# Fitting an antibody Fv to a PEP-utilising enzyme mobile domain

The target, a PEP-utilising enzyme mobile domain-containing protein from the Patescibacteria group: MGNKVLLKGTGASPGIVRGIVRLVKFQEEVEMLSQGEILVTSFINPDFVSSIKRNPKISGIITDKGGATCHAAIIAREFKISYIAGAAGATKRLKNNLEVIIDGGKGIIYEAPQ

The starting antibody Fv: VH: QVQLQQSGAELVRPGTSVKISCKASGYTSSSPFLGWVKQRPGHGLEWIGDIVPSDGMTNYNEKFKGKATLTADTSSSTAYMQLSSLTSEDSAVYFCATLTATGMYWGQGTTLTVSS VL: DIQMTQSSSSFSVSLGDRTTITCKASEDVNGWVAWFQQKPGNAPRLLISGASKLQTGVPSRFSGSGSGKDYTLSITSLQTEDVATYYCQQSANPPMTFGGGTKLEIK

A model of the two together, with the target as the first chain:
């Protein structure tokens, strides 16, 4: 398997998932995500919580900021969503529509094999 | 109803260690995030660190690394904080607290007195 | 670490009056601010989460607001049971940090 490491952050909610990167800026975009998609954004604020609750099928979350025990991590663990926090530069380095494998326990983002 | 019951007050000598417990009850589903807070007389609240009991993940305030060690025993629903190399500056009330997506619950506090 | 600053350490306010307590973060905390009430001898009690979400069982005279770095707790029609110390806390970025507290006294 060509599991090249693209980026690392802090493991904030466990789960190994394969999915398509979706760069998101606004909470209403979260509700448009399908199962198998990975939410990538700078940070999760309280307004995102209701959108995540309404779309719990999101496979994963990656944020530029935050850490293992930020409030977003608590939410991700309750909904069993794989979450990598504090992956500095994730929103700049991960392109929209990129397919990745993420390990929310170890905080590692891999290139998905073709 | 989530309830957190902490172990009783401790009077200890400098240079020793102490282990404070926090037993949770009333949980029905998720693995709670459990944090520890220090409060000295006349001072505010300081977050020491936290643990996710289900997988043992910990995060420490840098100020308390080497001072505090957090563990959990999921079979007894009890979290522990060990404080080492005690000094008079460790004399405080220590709280455990759990934060969920919708709420936060606190233990009653444990008074630690470090006296020579 | 994100520093949370409460500019006033204490207020004296008359019964029935309104007061506000302010909290300033050293960095944008994106609305992840909580407010706690603590009475002597007790654990803190959560009043407000997510800057403005009033917790169940908390009287409606309490409210929270703010964004970015600047947050406030408002208490209207002060009651004697509101005598306490009030703390803000951020949970946006570890470690979680508290403000220094504001003691509310009734005159």
């Amino acid at each position: 398997m060509g599991n090249k490491v693209l980026l690392k952050g802090t493991g904030a909610s466990p789960g190994i998932v394969r999915g398509i990167v979706r760069l998101v800026k606004f909470q209403e975009e979260v509700e448009m995500l399908s199962q198998g998609e990975i939410l990538v954004t700078s940070f999760i604020n309280p307004d995102f919580v209701s959108s995540i609750k309404r779309n719990p099928k999101i496979s994963g979350i990656i944020t530029d900021k935050g850490g293992a025990t930020c409030h977003a991590a608590i939410i991700a663990r309750e909904f069993k969503i794989s979450y990598i926090a504090g992956a500095a530069g994730a929103t700049k380095r991960l392109k929209n529509n990129l397919e990745v494998i993420i390990d929310g326990g170890k905080g590692i983002i891999y290139e998905a094999p073709q | 109803q989530v309830q957190l019951q902490q172990s009783g007050a401790e009077l200890v000598r400098p240079g020793t260690s102490v282990k404070i417990s926090c037993k949770a009850s009333g949980y029905t589903s998720s693995s709670p995030f459990l944090g520890w807070v220090k409060q000295r007389p006349g001072h505010g609240l300081e977050w020491i660190g936290d643990i996710v009991p289900s997988d043992g993940m910990t995060n420490y305030n840098e100020k308390f690394k080497g001072k505090a060690t957090l563990t959990a025993d999921t079979s007894s629903s009890t979290a522990y904080m060990q404080l080492s190399s005690l000094t008079s500056e460790d004399s405080a009330v220590y709280f455990c607290a759990t934060l969920t997506a919708t709420g936060m619950y606190w233990g009653q506090g444990t008074t630690l007195t470090v006296s020579s | 670490d994100i520093q949370m600053t409460q500019s006033s350490s204490s207020f004296s306010v008359s019964l029935g009056d309104r007061t506000t307590i302010t909290c300033k973060a050293s960095e944008d905390v994106n609305g992840w601010v909580a407010w706690f009430q603590q009475k002597p001898g007790n654990a803190p009690r959560l009043l407000i989460s997510g800057a403005s979400k009033l917790q169940t069982g908390v009287p409606s005279r309490f409210s929270g607001s703010g964004s970015g770095k600047d947050y406030t707790l408002s208490i209207t029609s002060l009651q004697t049971e509101d005598v306490a110390t009030y703390y803000c806390q951020q949970s946006a970025n570890p470690p979680m940090t508290f403000g220094g507290g504001t003691k509310l006294e009734i005159k």

The site comprises a loop from Lys65 to Cys70, a helical face bearing His71, Ile74, Ile75, Arg77 and Glu78, and a patch from Phe43 to Val49. Antibody residues carry H: (heavy) or L: (light) and are numbered sequentially along each chain; target residues have no prefix.

Every structure and binding effect here is computed, not measured. Each mutant is built on and compared with the template, the best design so far.

## Around His71, Arg77 and Phe43

Would you expect H:valine 52 to alanine, H:leucine 99 to valine and L:serine 91 to proline to destabilise the complex?

Prediction: Yes, severely, so the template stays. No reliable pose emerges. The shorter heavy-chain side chains may lose reach to Arg77 and Ile74, and proline lacks the hydroxyl and backbone NH that L:Ser91 can offer its hydrogen-bond partner, His71.

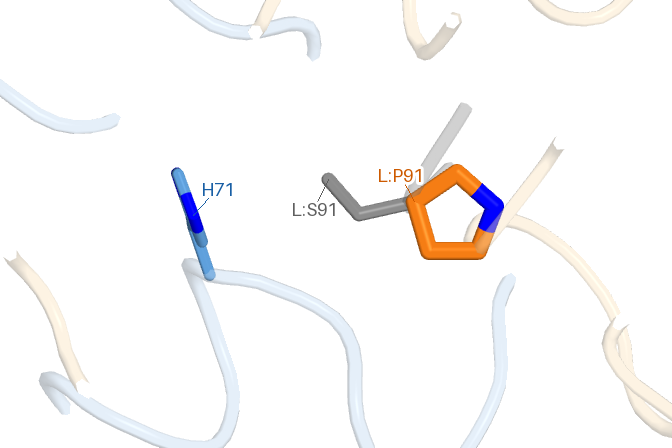
L:serine 91 to proline beside His71, with the old side chain gray, the new one orange and target residues blue. Throughout, dashed lines are the polar contacts of just the one model drawn; the text goes by what most predictions agree on, which may be fewer bonds.

Is the mutant with H:valine 52 to isoleucine and L:asparagine 30 to phenylalanine worse at binding than the template?

Prediction: No, it is better, and becomes the template. H:Ile52 keeps Arg77 and reaches Thr69, while L:Phe30 keeps Phe43 and adds Lys65. Either larger nonpolar side chain may help by covering more surface.

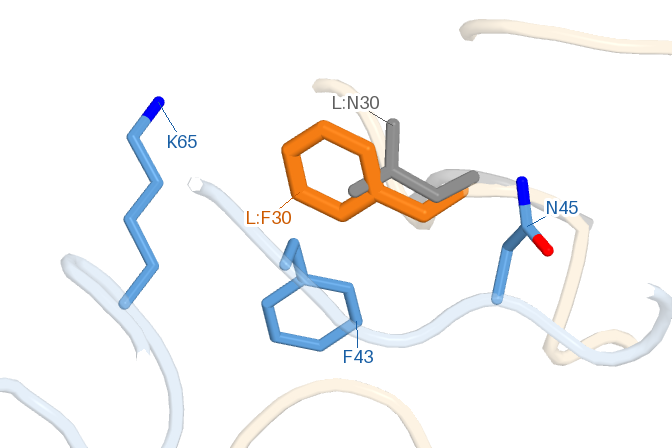
L:asparagine 30 to phenylalanine, with Phe43, Asn45 and Lys65.

True or false: H:phenylalanine 33 to glutamine with H:methionine 57 to tryptophan changes binding very little.

Prediction: False; binding deteriorates sharply, and both are dropped. H:Gln33 still lies against Thr69 and Ile74 and adds a hydrogen bond to the Thr69 backbone; H:Trp57 still meets Ala68. The contacts don't explain the loss, though burying a polar amide could be costly.

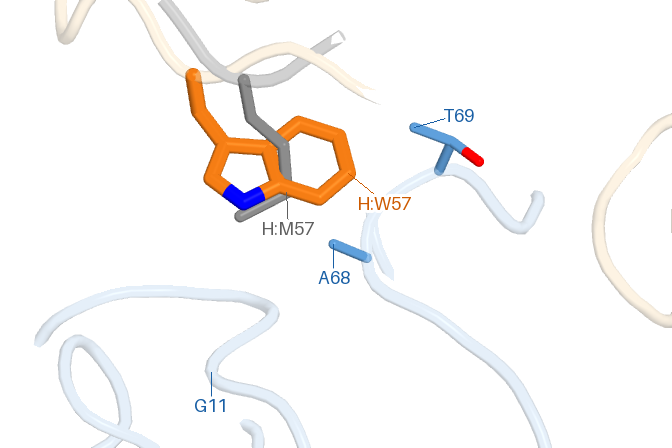
H:methionine 57 to tryptophan, with Gly11, Ala68 and Thr69.

## The Lys65–Cys70 loop and its neighbours

How would L:proline 94 to aspartate change the interaction?

Prediction: It would strengthen it, and the change is kept. Proline only rests on Gly67 and Cys70. Aspartate hydrogen-bonds to the backbone of Ala68, Thr69 and Cys70 and to the Thr69 side chain, while L:Asn93 gains a bond to the Gly67 backbone. The loop's NH groups probably form a nest for the carboxylate.

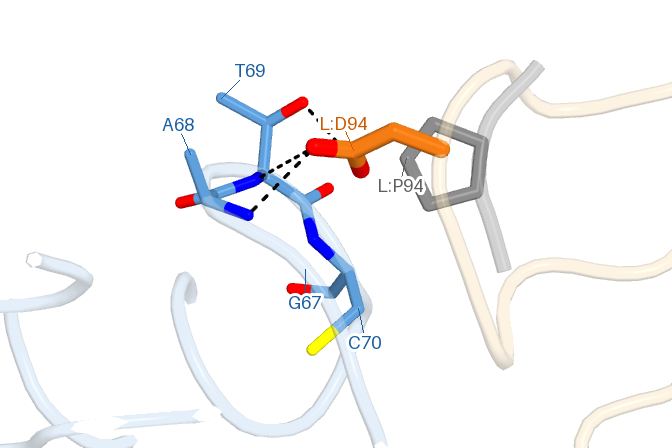
L:proline 94 to aspartate, with Gly67, Ala68, Thr69 and Cys70.

Would H:aspartate 55 to glutamine and L:serine 91 to alanine destabilise the complex?

Prediction: Yes, greatly; neither is kept. H:Gln55 touches Pro14 instead of forming the Arg77 salt bridge, and L:Ala91 retains only the backbone bond to His71. H:Asp50 and H:Asn59 also lose their hydrogen bonds to Thr69, and H:Met57 leaves Ala68.

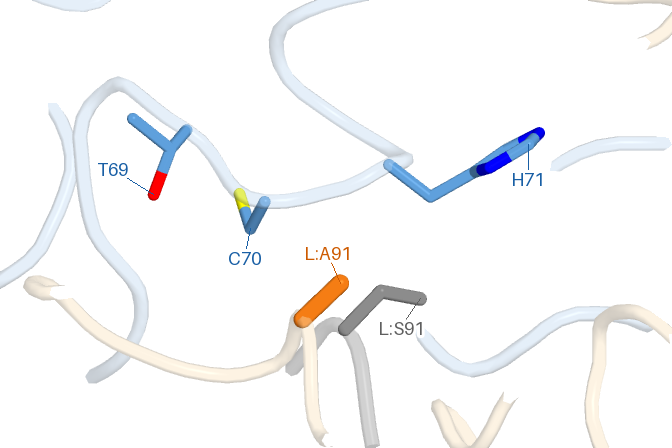
L:serine 91 to alanine, with Thr69, Cys70 and His71.

Does the mutant with H:aspartate 55 to glutamate and L:phenylalanine 30 to tryptophan bind worse than the template?

Prediction: Yes, so the template stands. L:Trp30 keeps Phe43 and Lys65, but H:Glu55 trades the salt bridge for Pro14, and the same heavy-chain contacts with Thr69 and Ala68 vanish. Since glutamate preserves the charge, aspartate's shorter length seems to matter.

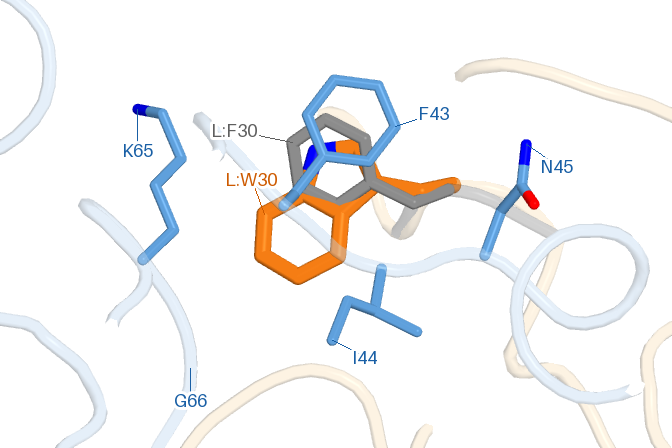
L:phenylalanine 30 to tryptophan, with Phe43, Lys65 and their neighbours.

## The helical face and its edges

True or false: H:phenylalanine 33 to tryptophan, H:leucine 99 to lysine and L:glycine 50 to serine together change binding very little.

Prediction: False; binding deteriorates badly, and all are discarded. The Fv cannot be placed with confidence. Both heavy-chain positions border Ile74, where extra bulk or a buried charge may fit poorly; L:Gly50 only grazes Pro46 in the template.

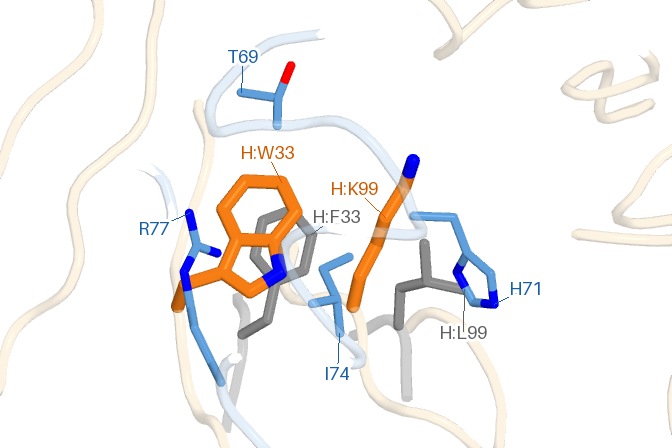
H:leucine 99 to lysine and H:phenylalanine 33 to tryptophan, with Thr69, His71, Ile74 and Arg77.

What would L:serine 91 to tyrosine do to the interaction?

Prediction: It would weaken it greatly, so serine stays. This change alone leaves no dependable pose. Serine sits against His71 and bonds to it through backbone and side chain, probably leaving no room for a ring.

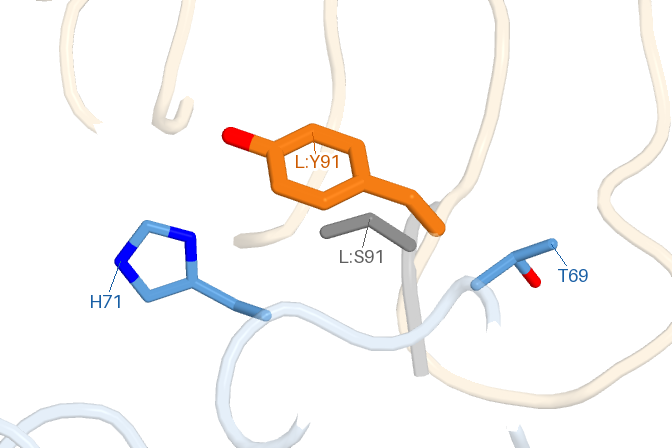
L:serine 91 to tyrosine, with Thr69 and His71.

Would you expect H:isoleucine 52 to proline and L:glycine 31 to glutamate to destabilise the complex?

Prediction: Yes, and the template is unchanged. L:Glu31 meets Pro46 more fully than glycine does, but H:Pro52 only brushes Arg77. Despite new contacts from H:Phe33 and H:Asp55, packing on Ala68, His71 and Ile75 is lost elsewhere, suggesting a shifted fit.

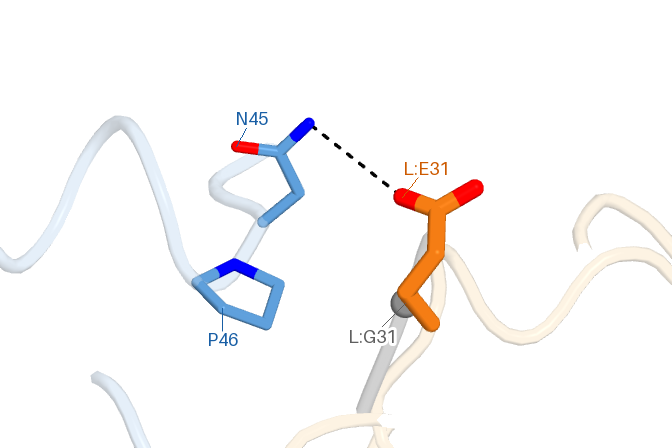
L:glycine 31 to glutamate, with Asn45 and Pro46.

Is the H:methionine 57 to arginine mutant a worse binder than the template?

Prediction: No, it is about equivalent, and methionine stays. Arginine gives up Ala68 for a hydrogen bond to the Gly11 backbone, but brings its positive charge near Arg77; L:Trp32 also loses its packing on Ile44. Gains and costs may cancel.

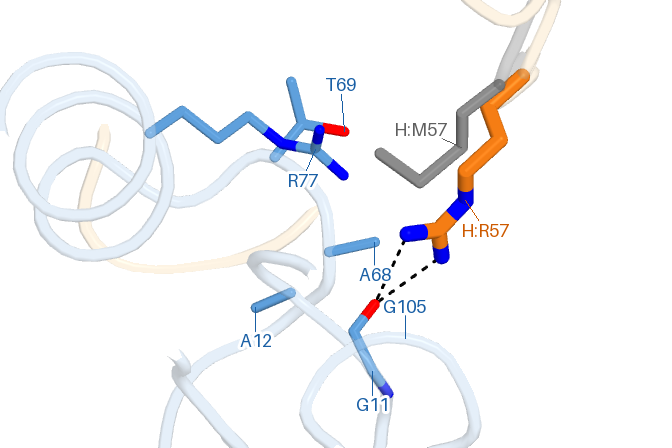
H:methionine 57 to arginine, with Gly11, Ala68, Arg77 and nearby residues.

True or false: H:asparagine 59 to aspartate with H:alanine 101 to serine changes binding very little.

Prediction: False; binding deteriorates markedly, and neither survives. The binding mode becomes uncertain. In the template, H:Asn59 hydrogen-bonds to Thr69 and the H:Ala101 backbone to Glu78. Another carboxylate near Thr69, already served by H:Asp50 and L:Asp94, may be unwelcome.

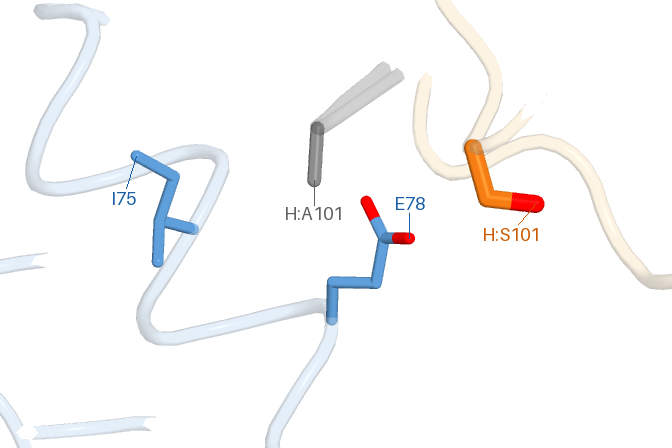
H:alanine 101 to serine, laid onto the earlier design's pose, with Ile75 and Glu78.

## CDR-H1 and CDR-L1

How would H:phenylalanine 33 to leucine, L:phenylalanine 30 to tyrosine and L:glycine 31 to methionine change the interaction?

Prediction: They would strengthen it, giving a new template. H:Leu33 keeps Thr69 and Ile74, and L:Tyr30 keeps Phe43 and Lys65. L:Met31 covers Asn45 and Pro46, where glycine offers almost nothing, and the H:Ala101 backbone gains a bond to His71. The added contacts plausibly help, but no single change can be credited.

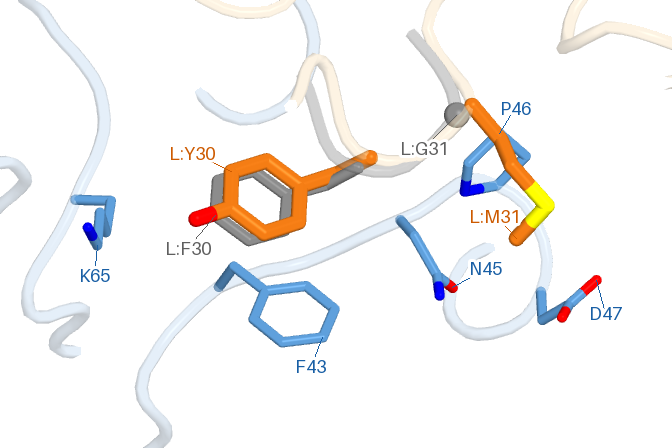
L:phenylalanine 30 to tyrosine and L:glycine 31 to methionine, with Phe43, Asn45, Pro46, Asp47 and Lys65.

Would H:serine 29 to histidine and H:leucine 33 to isoleucine destabilise the complex?

Prediction: Yes, so both are dropped. H:His29 loses serine's faint touch on Glu78, and H:Ile33 keeps Ile74 but swaps Thr69 for Arg77. H:Leu99 and H:Thr100 lose His71, and H:Met57 loses Ala68. Isoleucine's branching near the backbone may disturb the fit.

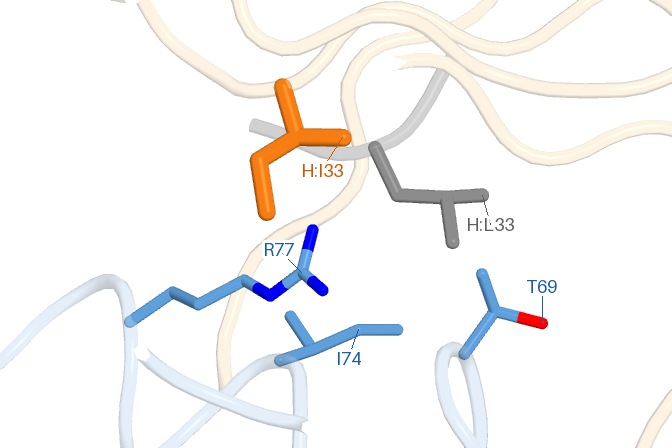
H:leucine 33 to isoleucine, with Thr69, Ile74 and Arg77.

## CDR-H3 and the light-chain loops

Is the mutant with H:leucine 99 to proline and H:glycine 103 to threonine worse at binding than the template?

Prediction: No, it is better, and both carry forward. H:Pro99 keeps Ile74 but loses His71, and position 103 makes no lasting contact before or after. Contacts don't account for the gain; the pair may stiffen CDR-H3 in a useful shape.

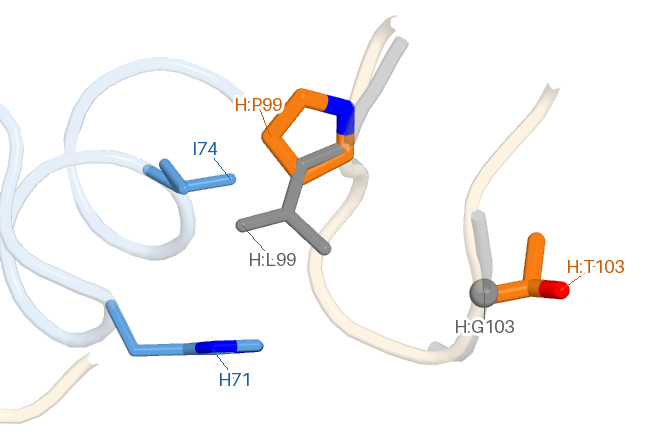
H:leucine 99 to proline and H:glycine 103 to threonine, with His71 and Ile74.

True or false: H:proline 99 to tyrosine with L:tyrosine 30 to lysine changes binding very little.

Prediction: False; binding deteriorates steeply, and the template holds. No convincing arrangement is found. Tyrosine may crowd Ile74, while lysine removes the ring lying on Phe43 and could repel Lys65.

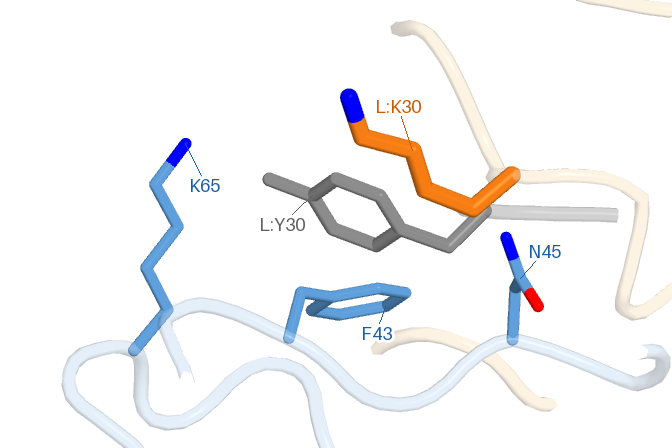
L:tyrosine 30 to lysine, with Phe43, Asn45 and Lys65.

How would H:threonine 100 to lysine affect the interaction?

Prediction: It would likely leave it much the same, so threonine stays. The backbone hydrogen bond to His71 gives way to glancing contacts with His71, Ile74 and Glu78. No salt bridge forms with Glu78, which may be why the charge adds little.

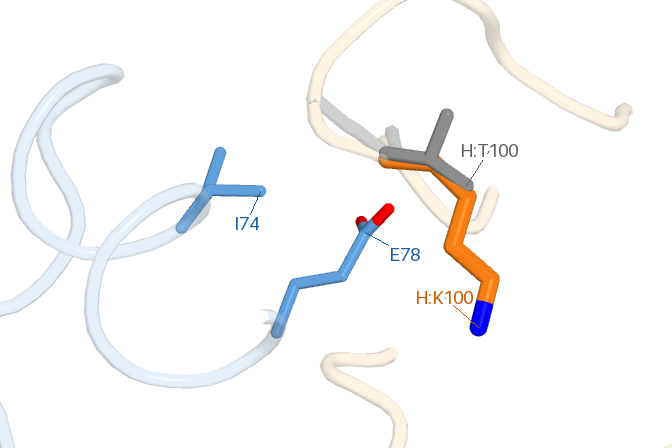
H:threonine 100 to lysine, with Ile74 and Glu78.

Would you expect L:tyrosine 30 to phenylalanine, L:alanine 92 to aspartate and L:aspartate 94 to asparagine to destabilise the complex?

Prediction: Yes, and none is kept. L:Phe30 and L:Asn94 preserve their predecessors' contacts, and L:Asp92 turns light touches on Gly66 and Cys70 into a salt bridge with Lys65. The contacts leave the decline unexplained, though a neutral amide may hold the loop less firmly than a carboxylate.

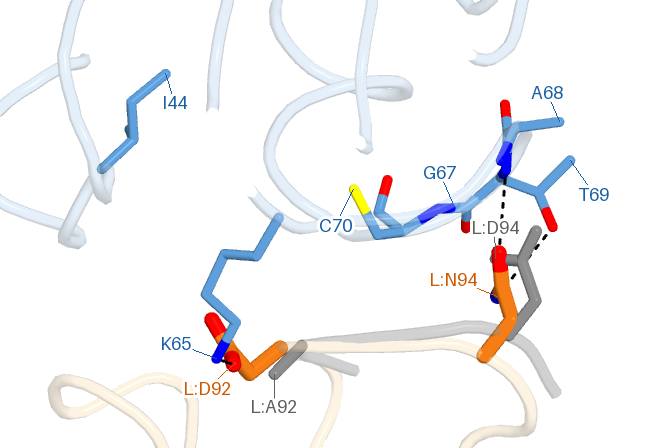
L:aspartate 94 to asparagine and L:alanine 92 to aspartate, with Lys65, Gly67, Ala68, Thr69 and Cys70.

Does the mutant with H:proline 99 to glycine, L:tryptophan 32 to tyrosine and L:asparagine 93 to aspartate bind worse than the template?

Prediction: Yes, far worse, and it is set aside. Its position on the target is unresolved. L:Trp32 bonds to the Ile44 backbone and spans Ile44, Asn45, Pro46, Val49, His71 and Ile75, probably too much for tyrosine to cover. Glycine may loosen CDR-H3, and aspartate may upset L:Asn93's bond to Gly67.

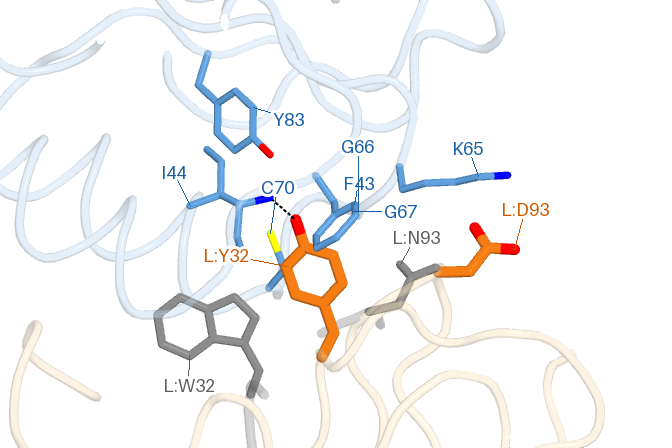
L:tryptophan 32 to tyrosine and L:asparagine 93 to aspartate, with Phe43, Ile44, Lys65, Gly66, Gly67 and nearby residues.

## What this target wants

The best design overall: VH: QVQLQQSGAELVRPGTSVKISCKASGYTSSSPLLGWVKQRPGHGLEWIGDIIPSDGMTNYNEKFKGKATLTADTSSSTAYMQLSSLTSEDSAVYFCATPTATTMYWGQGTTLTVSS VL: DIQMTQSSSSFSVSLGDRTTITCKASEDVYMWVAWFQQKPGNAPRLLISGASKLQTGVPSRFSGSGSGKDYTLSITSLQTEDVATYYCQQSANDPMTFGGGTKLEIK

It differs from the start by H:Leu33, H:Ile52, H:Pro99, H:Thr103, L:Tyr30, L:Met31 and L:Asp94. It is predicted to bind far better, with a confidently modelled interface.

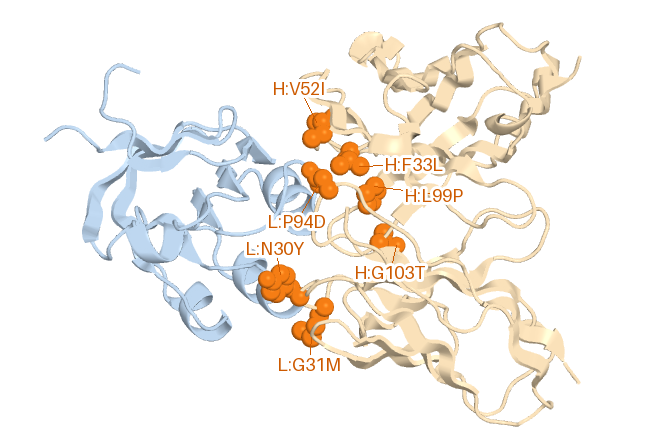
The final complex, target pale blue and binder pale orange, with side chains that differ from the start as orange spheres.

The predictions favor short polar side chains at the anchors: L:Asp94 in the Ala68–Cys70 loop, H:Asp50 on Thr69, L:Ser91 against His71 and H:Asp55 paired with Arg77. Around these, they favor L:Trp32 across the Ile44–Ile75 surface, an aromatic ring at L:30 over Phe43 and Lys65, and L:Met31 on Pro46. Moderate or compact nonpolar residues suit the heavy chain, with H:Leu33 and H:Ile52 by Thr69 and H:Pro99 on Ile74. Many of these preferences rest on combined changes.

The clearest thing to avoid is bulk at L:91. Mutants that lengthen H:55, or put large or polar side chains beside Ile74 at H:33 or H:99, are also predicted to bind worse. Adding positive charge at H:57 or H:100 brings no computed benefit, and a new hydrogen bond or salt bridge does not by itself assure a better prediction.